Mutating a minibinder against an Actinomycetes DNA binding protein

The target was a DNA binding protein from Actinomycetes.

Target sequence: MSSSDELAAVLRVWRERLTPQMAGLPANTARRTKGLRREELAVLASVSADYIVRLEQGRSSAPSVQVCVALAQALQLSDTEQEHLFRLAGHAAGCRRISRLVPSSIRRLVERTGERPVAVFDAMWNLLLWNPMWAALTGDPSSLRAADRNLLWLHFTGASDCHMYGPDSAEALDASLVGDLRRSAGRYPDDPELKQLVARLNEASVQFRELWSRHQIDEHGPTIKRIVHSEVGTLDLDCDILTTQRHDLRIMMYTAEPGSESDSKLALLGTIGIQKVSADFA

Starting binder sequence: MSRSYSVTVSGPSPYTVTASVLSNGEAILFVYNDDDDDELVLVLDRDGELLPDVDDDPDIEFDVVVEDDD

Computed backbone of the complex, before any changes:
Amino acid sequence: MSSSDELAAVLRVWRERLTPQMAGLPANTARRTKGLRREELAVLASVSADYIVRLEQGRSSAPSVQVCVALAQALQLSDTEQEHLFRLAGHAAGCRRISRLVPSSIRRLVERTGERPVAVFDAMWNLLLWNPMWAALTGDPSSLRAADRNLLWLHFTGASDCHMYGPDSAEALDASLVGDLRRSAGRYPDDPELKQLVARLNEASVQFRELWSRHQIDEHGPTIKRIVHSEVGTLDLDCDILTTQRHDLRIMMYTAEPGSESDSKLALLGTIGIQKVSADFA
Amino acid sequence: MSRSYSVTVSGPSPYTVTASVLSNGEAILFVYNDDDDDELVLVLDRDGELLPDVDDDPDIEFDVVVEDDD
């Protein structure tokens, strides 16, 4: 049994169960069929009727993410049904909504690696968890509104005490960040917070808007090699970014070469951060 | 100089294991039990020693071999 045959079958079932009234079409016409006609689905999904016929016959290539989104909306699919559609079309299986669950195993990893800056993000780069060294390096995230605790927001609006650099041009890093977000938008096409983030970034940043309009997906993810900090200057760091299989989390870890000037700068920032916390408590 | 790790995971359930080698030569192992919602995350130091996880499962065995290929 092929996924192309199963896709054809479920599309037919979903179309036939949907009444014209549910789709916002005229109810007073006598009809020979109960469900939505192929022509009606095609209009609602902005595709050709011939394409719908070929899909339901199993004689077309798998629909793109954009077509799947349009079909899901036109057919009024549930979250579970939308996941099934994307899987049958050959797109990566995942939650329709971006998960923000940080498992206890990941929390223990962050605690266990407390001598280095470590942070955990969701698939759209919202910050979920960080250790004190992360706050020392990047500025205390708790001082920001929750809506602003996003790596791309801080980067493209310049609202951070530090700035990230890659091994190549600044535009290359920017393109990789935008392309990574584009990949998540394809995986989570119905996530309203992702849509809102993209809208906010398009409004706030000309650079983001221009890169977003290119519709490019980044296969590798961003590479960061340097952080410029307002107090200690330039740190040369290795940045390891791990993507978890469950929950699609991003774990960022920075390390400096042992004995280097950057290593000393991290140690200094850690000391300053500890003293600041103690003073606030007292 | 290159270094490789060979990790064998044995236990009563099927496991999915992924590994990421970090820039500093350490490695992170994500061990997913297909029958369980929880996961184990293990840190291998540069010498291939597994750093302890508080949720050790006595039925899961790890065998780590470190090779320097230079």

Every structure and every verdict on binding here was computed, and none was measured.

The first variant combined p.Leu22Asn and p.Asp36Asn. Binder Leu22, on strand 2, had rested against the target's Asp240 and Leu242, while loop residue Asp36 grazed target Arg246. The calculation disfavored the pair. The binder docked differently, with Asn22 just reaching target Arg54 and Asn36 against target Ala30. Losing a hydrophobic partner for Leu242 may have undermined the original placement, and the starting design remained the incumbent, the best so far.

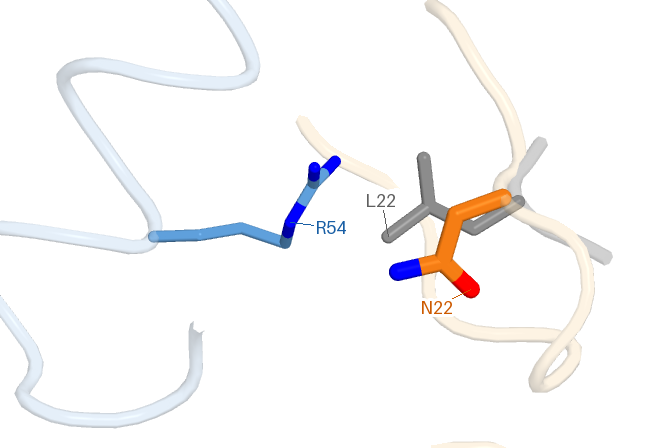
The p.Leu22Asn site near target Arg54, with the old binder overlaid on the new pose, the old side chain gray, the new one orange and target residues blue. These views use one predicted model apiece and draw its polar contacts as dashes; only those that persist from model to model count as bonds in the text.

Next came p.Ser23Ala, p.Tyr32Trp, p.Asp37Glu and p.Asp53Asn. Ser23 had hydrogen-bonded to target Asp240, Tyr32 to the backbone of target Gln245, and Asp37, through a backbone bond, to target Arg246. Asp53 had formed salt bridges with target Arg108 and Arg112. The result was a predicted loss. Ala23 kept only its backbone bond to Asp240, Trp32 and Glu37 lost their hydrogen bonds, and Asn53 managed a hydrogen bond to Arg112. The cost was probably spread over these polar contacts.

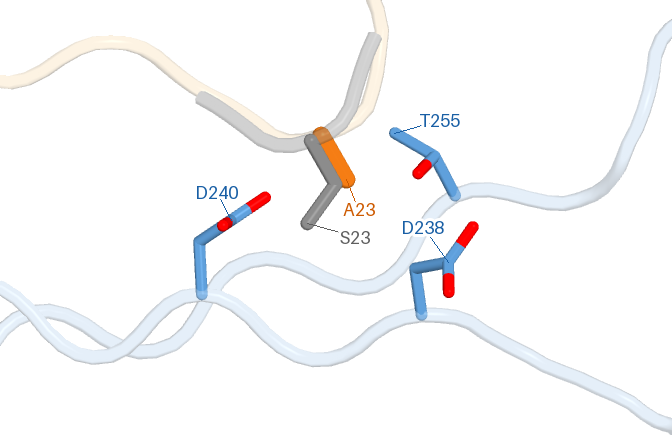
The p.Ser23Ala site beside target Asp238, Asp240 and Thr255.

The mutations p.Asn33Asp and p.Pro52Leu altered strand 3 and strand 5 residues that had only brushed target Arg246 and Arg112, respectively. This variant was favored by the calculation and became the incumbent. Asp33 made a backbone hydrogen bond with Arg246, and Leu52 lay against Arg112, whose long carbon stem can accept a hydrophobic neighbor. Binder Ile28 and Val54 also gained packing, which together with those contacts may have outweighed the lost bridge between binder Asp53 and target Arg108.

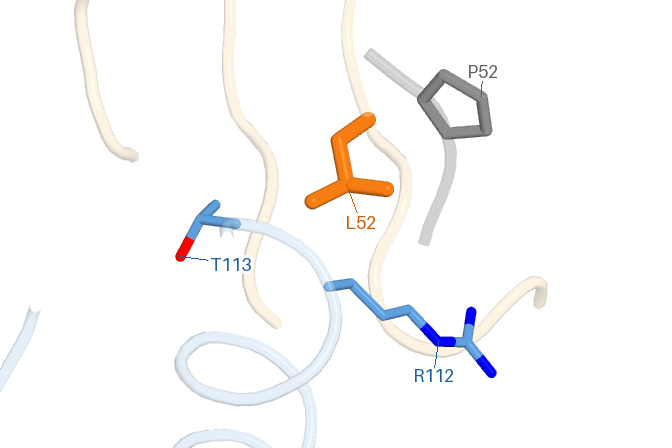
The p.Pro52Leu site near target Arg112 and Thr113, with the old binder overlaid on the new pose.

The following variant carried p.Pro14Ser, p.Glu39Ile, p.Val41Ile and p.Leu42Val. On strand 4, Glu39 had touched target Pro103 and hydrogen-bonded to target Ser105, and Val41 had contacted target Ser105 and Leu109. The other two had no lasting contact. A predicted gain made this the new incumbent. Ile39 retained Pro103 and a backbone bond to Ser105, while Ile41 additionally reached target Ile106. Its extra carbon plausibly fitted this hydrophobic helix face better, though no variant tested it alone.

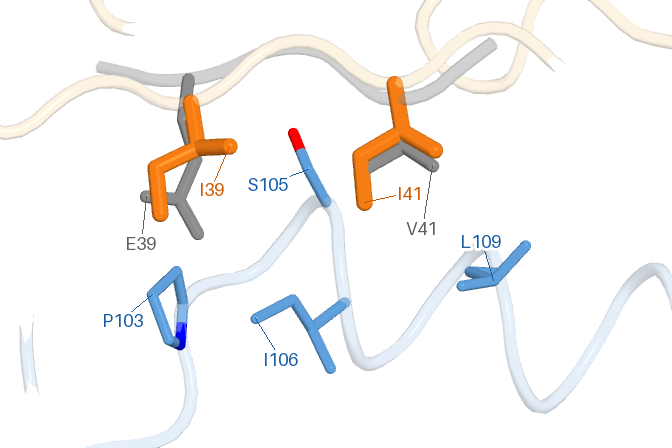
The p.Glu39Ile and p.Val41Ile sites against target Pro103, Ser105, Ile106 and Leu109, with the old binder overlaid on the new pose.

With p.Thr16Ser and p.Glu61Thr, the residues replaced were a threonine that skimmed target Gln245 and a glutamate with no steady partner. The calculation was essentially indifferent, and the incumbent stayed. Neither new residue held a contact, suggesting that both positions were peripheral.

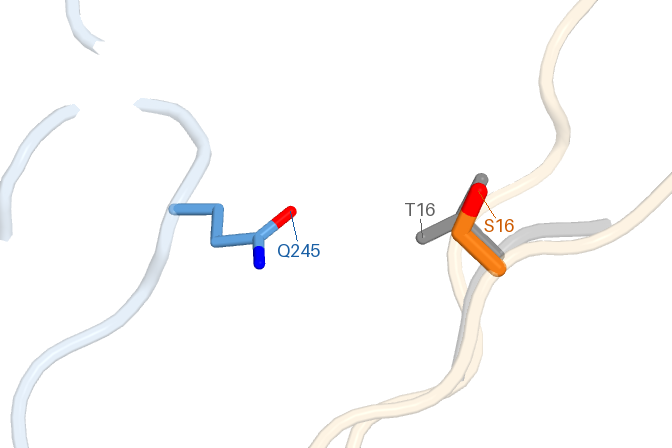
The p.Thr16Ser site near target Gln245.

Another variant brought together p.Leu22Phe, p.Phe30Leu, p.Tyr32Arg and p.Asp56Asn. Besides Leu22 and Tyr32, it replaced Phe30, which had lain across target Leu242, Thr244 and Ile251, and Asp56, which had no stable contact. The predicted loss was large. No reliable docking emerged, so new contacts could not be read. Reshaping three packing residues at once probably spoiled the fit.

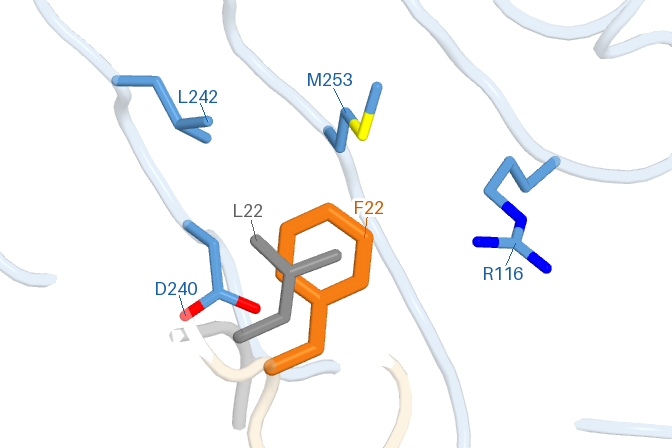
The p.Leu22Phe site with target Arg116, Asp240, Leu242 and Met253.

Then came p.Leu22Ile, p.Glu26Lys, p.Asp34Val and p.Ile39Val. Glu26, on strand 3, had formed a salt bridge with target Arg116, and Asp34 had lightly touched target Arg246; Leu22 and Ile39 had leaned on target Leu242 and Pro103, respectively. The calculation strongly disfavored the set and could not place the binder with confidence. Lysine would put a positive charge beside Arg116, a likely contributor.

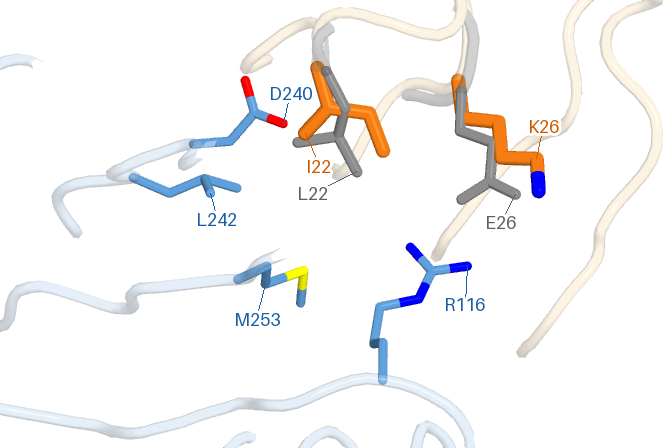
The p.Leu22Ile and p.Glu26Lys sites, overlaid on the earlier pose, with target Arg116, Asp240, Leu242 and Met253.

The mutations p.Thr16Ser, p.Phe30Asn, p.Asp38Lys and p.Val54Asp were tried together. Apart from Thr16 near target Gln245 and Phe30 on target Leu242, they replaced two loop residues. Asp38 had a backbone bond with target Arg246, and Val54 had packed against target Arg108 and Leu109, with a backbone bond to target Arg112. A large predicted loss followed, with no trustworthy pose. Ser16 had been tolerated before, so suspicion fell on the two hydrophobic residues turned polar and the positive charge near Arg246.

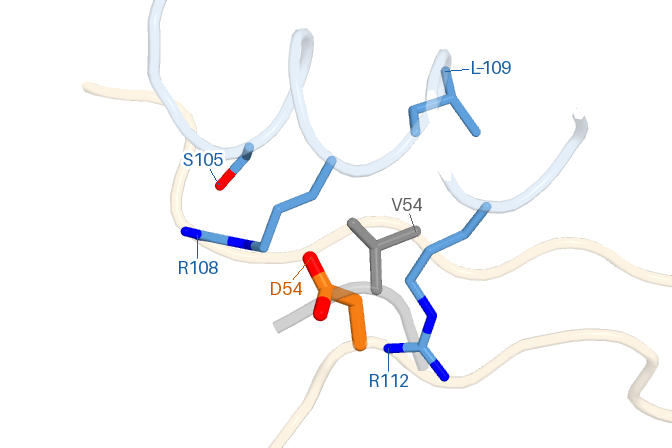
The p.Val54Asp site, overlaid on the earlier pose, with target Ser105, Arg108, Leu109 and Arg112.

In the next variant, p.Leu22Thr, p.Glu26Lys, p.Tyr32Leu and p.Ile41Ser changed the binder's partners for target Leu242, Arg116, Gln245 and Leu109, respectively. It was heavily disfavored by the calculation. The complex was too uncertain to interpret, but smaller side chains and a reversed charge would be expected to weaken several parts of the interface together.

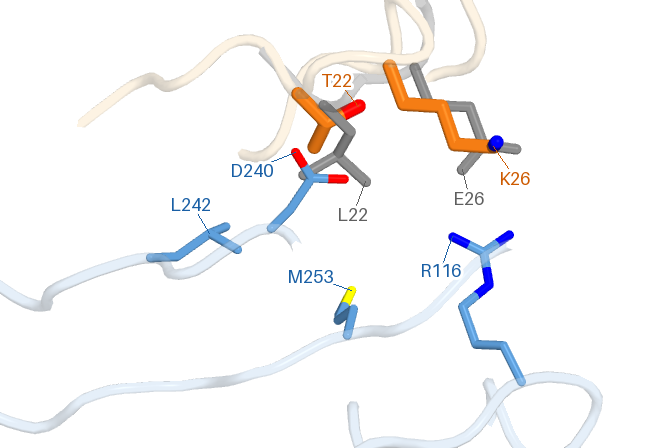
The p.Leu22Thr and p.Glu26Lys sites, overlaid on the earlier pose, with target Arg116, Asp240, Leu242 and Met253.

Of the residues replaced by p.Val21Pro, p.Ile39Glu, p.Leu50Ile and p.Ile60Val, only Ile39 had steady contacts, with target Pro103 and Ser105. The calculation favored this variant, which took over as incumbent. The restored Glu39 again hydrogen-bonded to Ser105, and the other three still made no lasting contact. Elsewhere, binder Asp37 regained its backbone bond with target Arg246, and binder Arg46 formed a salt bridge with target Glu257 and touched target Pro258. Subtle changes in the fold may have helped, but the contacts did not reveal which mutation was responsible.

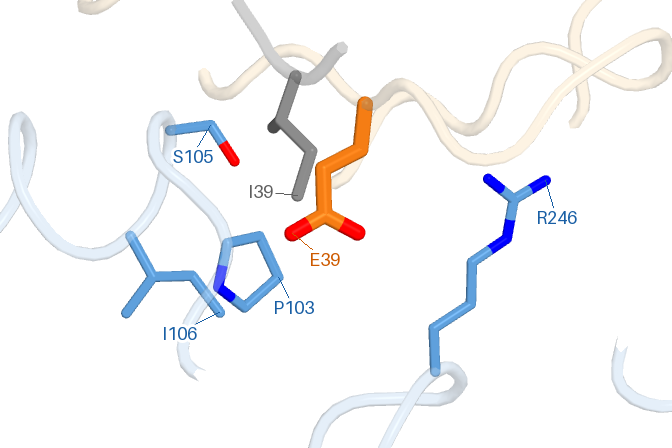
The p.Ile39Glu site with target Pro103, Ser105, Ile106 and Arg246.

The pair p.Leu22Glu and p.Asp55Tyr replaced the leucine on target Asp240 and Leu242 and a loop aspartate that had touched target Ser105 and bridged to target Arg108. The outcome was a large predicted loss, without a dependable pose. Glutamate would face the like charge of Asp240, and tyrosine cannot form a salt bridge, so either could have been responsible.

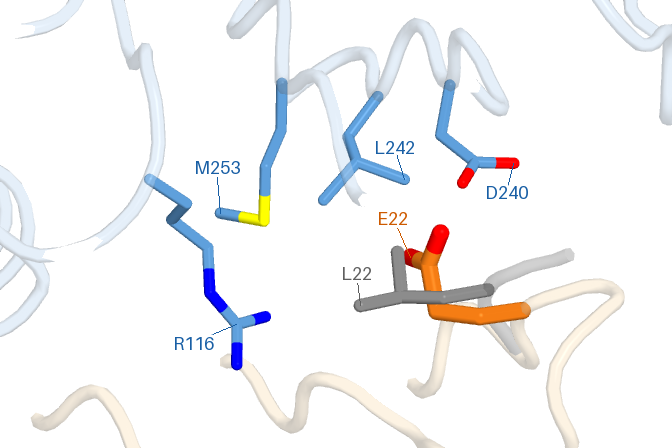
The p.Leu22Glu site, overlaid on the earlier pose, with target Arg116, Asp240, Leu242 and Met253.

After that, p.Glu26Asn, p.Tyr32Trp, p.Asp38Glu and p.Glu39Asn altered residues bonded to target Arg116, Gln245, Arg246 and Ser105, respectively. The calculation disfavored them by a wide margin. Asn26 and Glu38 held no contacts, Trp32 lay against Arg246 without bonding to Gln245, and Asn39 bonded to Ser105 but left target Pro103. Binder Arg46 also lost its bridge to target Glu257. Chemically similar replacements apparently lacked the charge or geometry these sites needed.

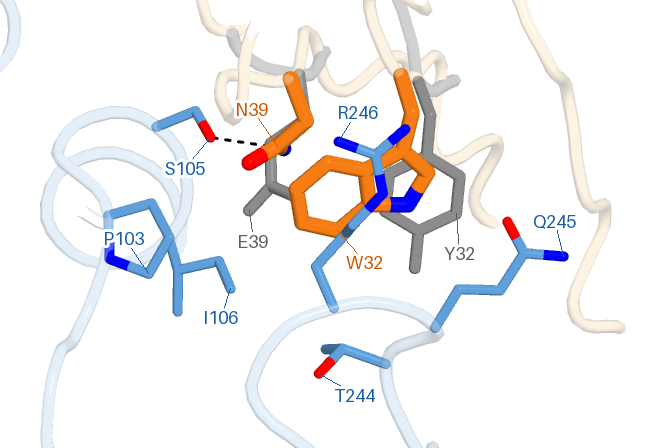
The p.Tyr32Trp and p.Glu39Asn sites with target Pro103, Ser105, Gln245 and Arg246.

A further variant held p.Ser20Ile, p.Glu39Pro, p.Leu52Tyr and p.Asp55Phe. The old residues had engaged target Leu242, Ser105, Arg112 and Arg108, in that order. Here the predicted loss was large. Ile20 still met Leu242 and Tyr52 reached target Thr113 as well as Arg112, but Pro39 kept only a backbone bond and Phe55 scarcely reached Arg108. Binder Tyr32 and Asp33 lost hydrogen bonds too. The added bulk, and new contacts from binder Asp37 and Asp38, seemingly could not compensate.

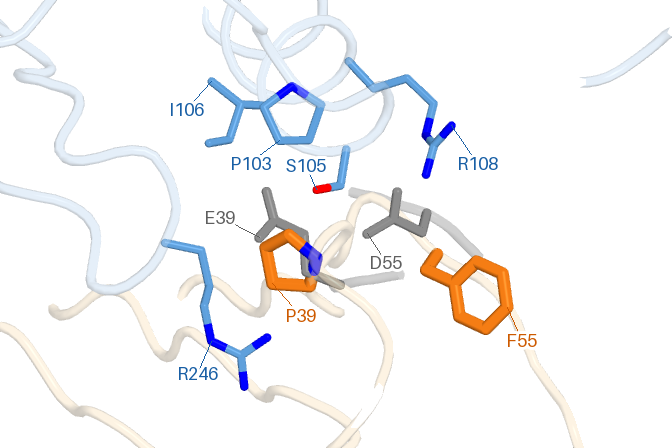
The p.Glu39Pro and p.Asp55Phe sites with target Pro103, Ser105, Arg108 and Arg246.

The mutations p.Tyr32Gly and p.Asp33His changed strand 3 neighbors that had gripped the target's loop at Gln245 and Arg246. This pair was disfavored by the calculation. Neither new residue kept a steady contact, and binder Phe30 left target Thr244, although binder Asp37 gained a salt bridge to Arg246. Glycine offers neither a ring for packing nor a hydroxyl for bonding, which probably loosened this end of the interface.

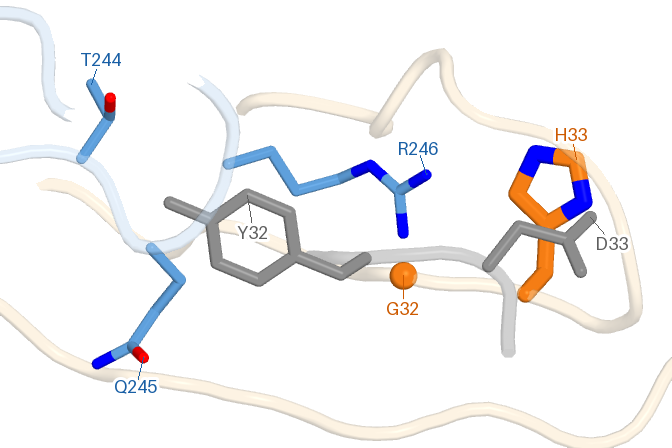
The p.Tyr32Gly and p.Asp33His sites beside target Thr244, Gln245 and Arg246.

With p.Glu26Arg and p.Ile28Phe, the residues exchanged were the salt-bridge partner of target Arg116 and an isoleucine resting on target Leu242. A large predicted loss resulted. Phe28 stayed on Leu242, while Arg26 bridged to target Asp238 and Asp240 and hydrogen-bonded to target Thr255. The binder shifted, however, and its Ser23 lost the backbone bond to Asp240. The new salt bridges may have come at the expense of the overall fit.

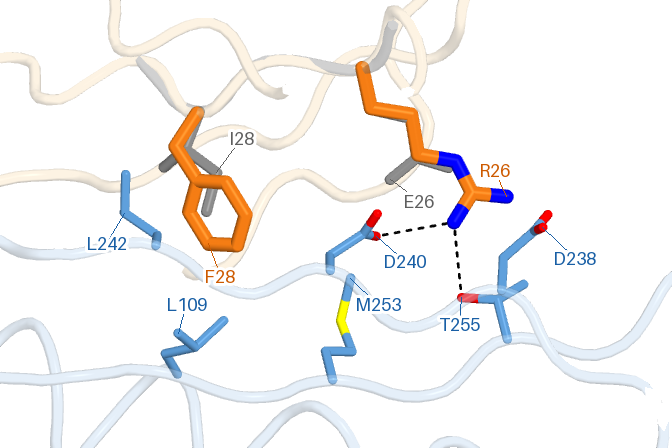
The p.Glu26Arg and p.Ile28Phe sites near target Asp238, Asp240, Leu242 and Thr255, with the old binder overlaid on the new pose.

The set p.Tyr32Phe, p.Ile41Leu, p.Val42Phe and p.Leu52Phe replaced Tyr32 at target Gln245, Ile41 on the target's helix, Val42 with no stable contact, and Leu52 on target Arg112. The calculation strongly disfavored it and found no convincing placement. Phenylalanine lacks the tyrosine hydroxyl, and the other changes in shape may have disturbed the interface or the binder's own fold.

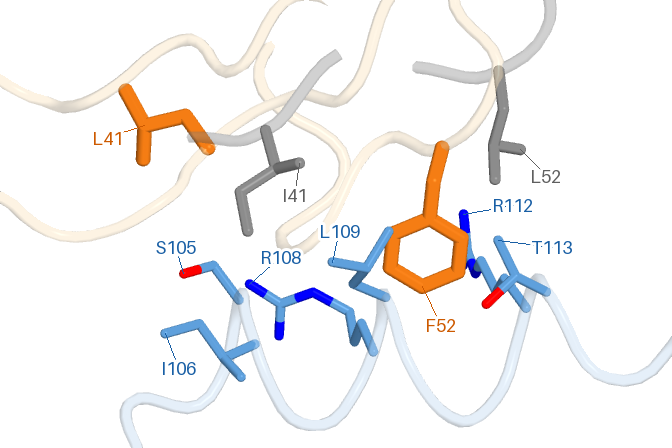
The p.Leu52Phe and p.Ile41Leu sites, overlaid on the earlier pose, with target Ile106, Leu109 and Arg112.

The best design overall was the variant that introduced p.Val21Pro, p.Ile39Glu, p.Leu50Ile and p.Ile60Val. It also carried p.Pro14Ser, p.Asn33Asp, p.Val41Ile, p.Leu42Val and p.Pro52Leu, with position 39 back at its original glutamate. It had a confidently modelled interface and a large predicted gain over the start.

Final binder sequence: MSRSYSVTVSGPSSYTVTASPLSNGEAILFVYDDDDDDELIVVLDRDGEILLDVDDDPDVEFDVVVEDDD

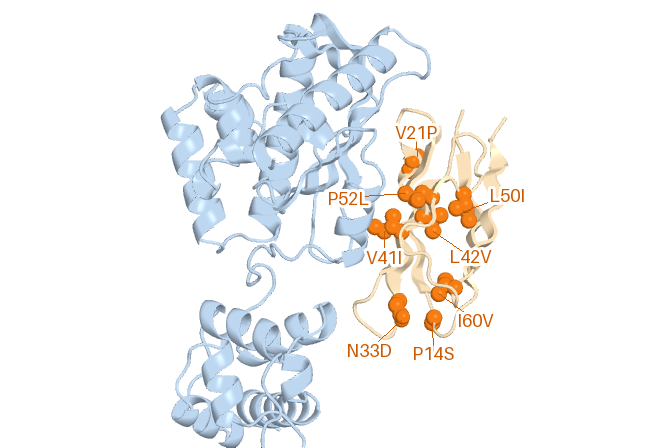
The whole final complex, with the target pale blue, the binder pale orange and side chains that differ from the start as orange spheres.

Because mutations always came in groups, the preferences at single positions are inferences. The predictions favor a hydrophobic center, with binder Leu22, Ile28 and Phe30 covering target Leu242, and binder Ile41, Leu52 and Val54 along the target's helix from Ser105 to Arg112. Around it, they favor acidic binder residues near the target's arginines: Glu26 for Arg116, Asp55 for Arg108, and the aspartates from 33 to 38 for Arg246. They also favor keeping hydrogen bonds from binder Ser23 to target Asp240 and from binder Tyr32 to target Gln245. Binder position 39 was more forgiving, since glutamate and isoleucine each appeared in a predicted gain.

Every variant that replaced binder Leu22, Glu26, Phe30, Tyr32 or Asp55 was disfavored. The predictions therefore argue against polar residues in the hydrophobic center, positive charges facing the target's arginines, and aromatic rings at binder positions 52 and 55.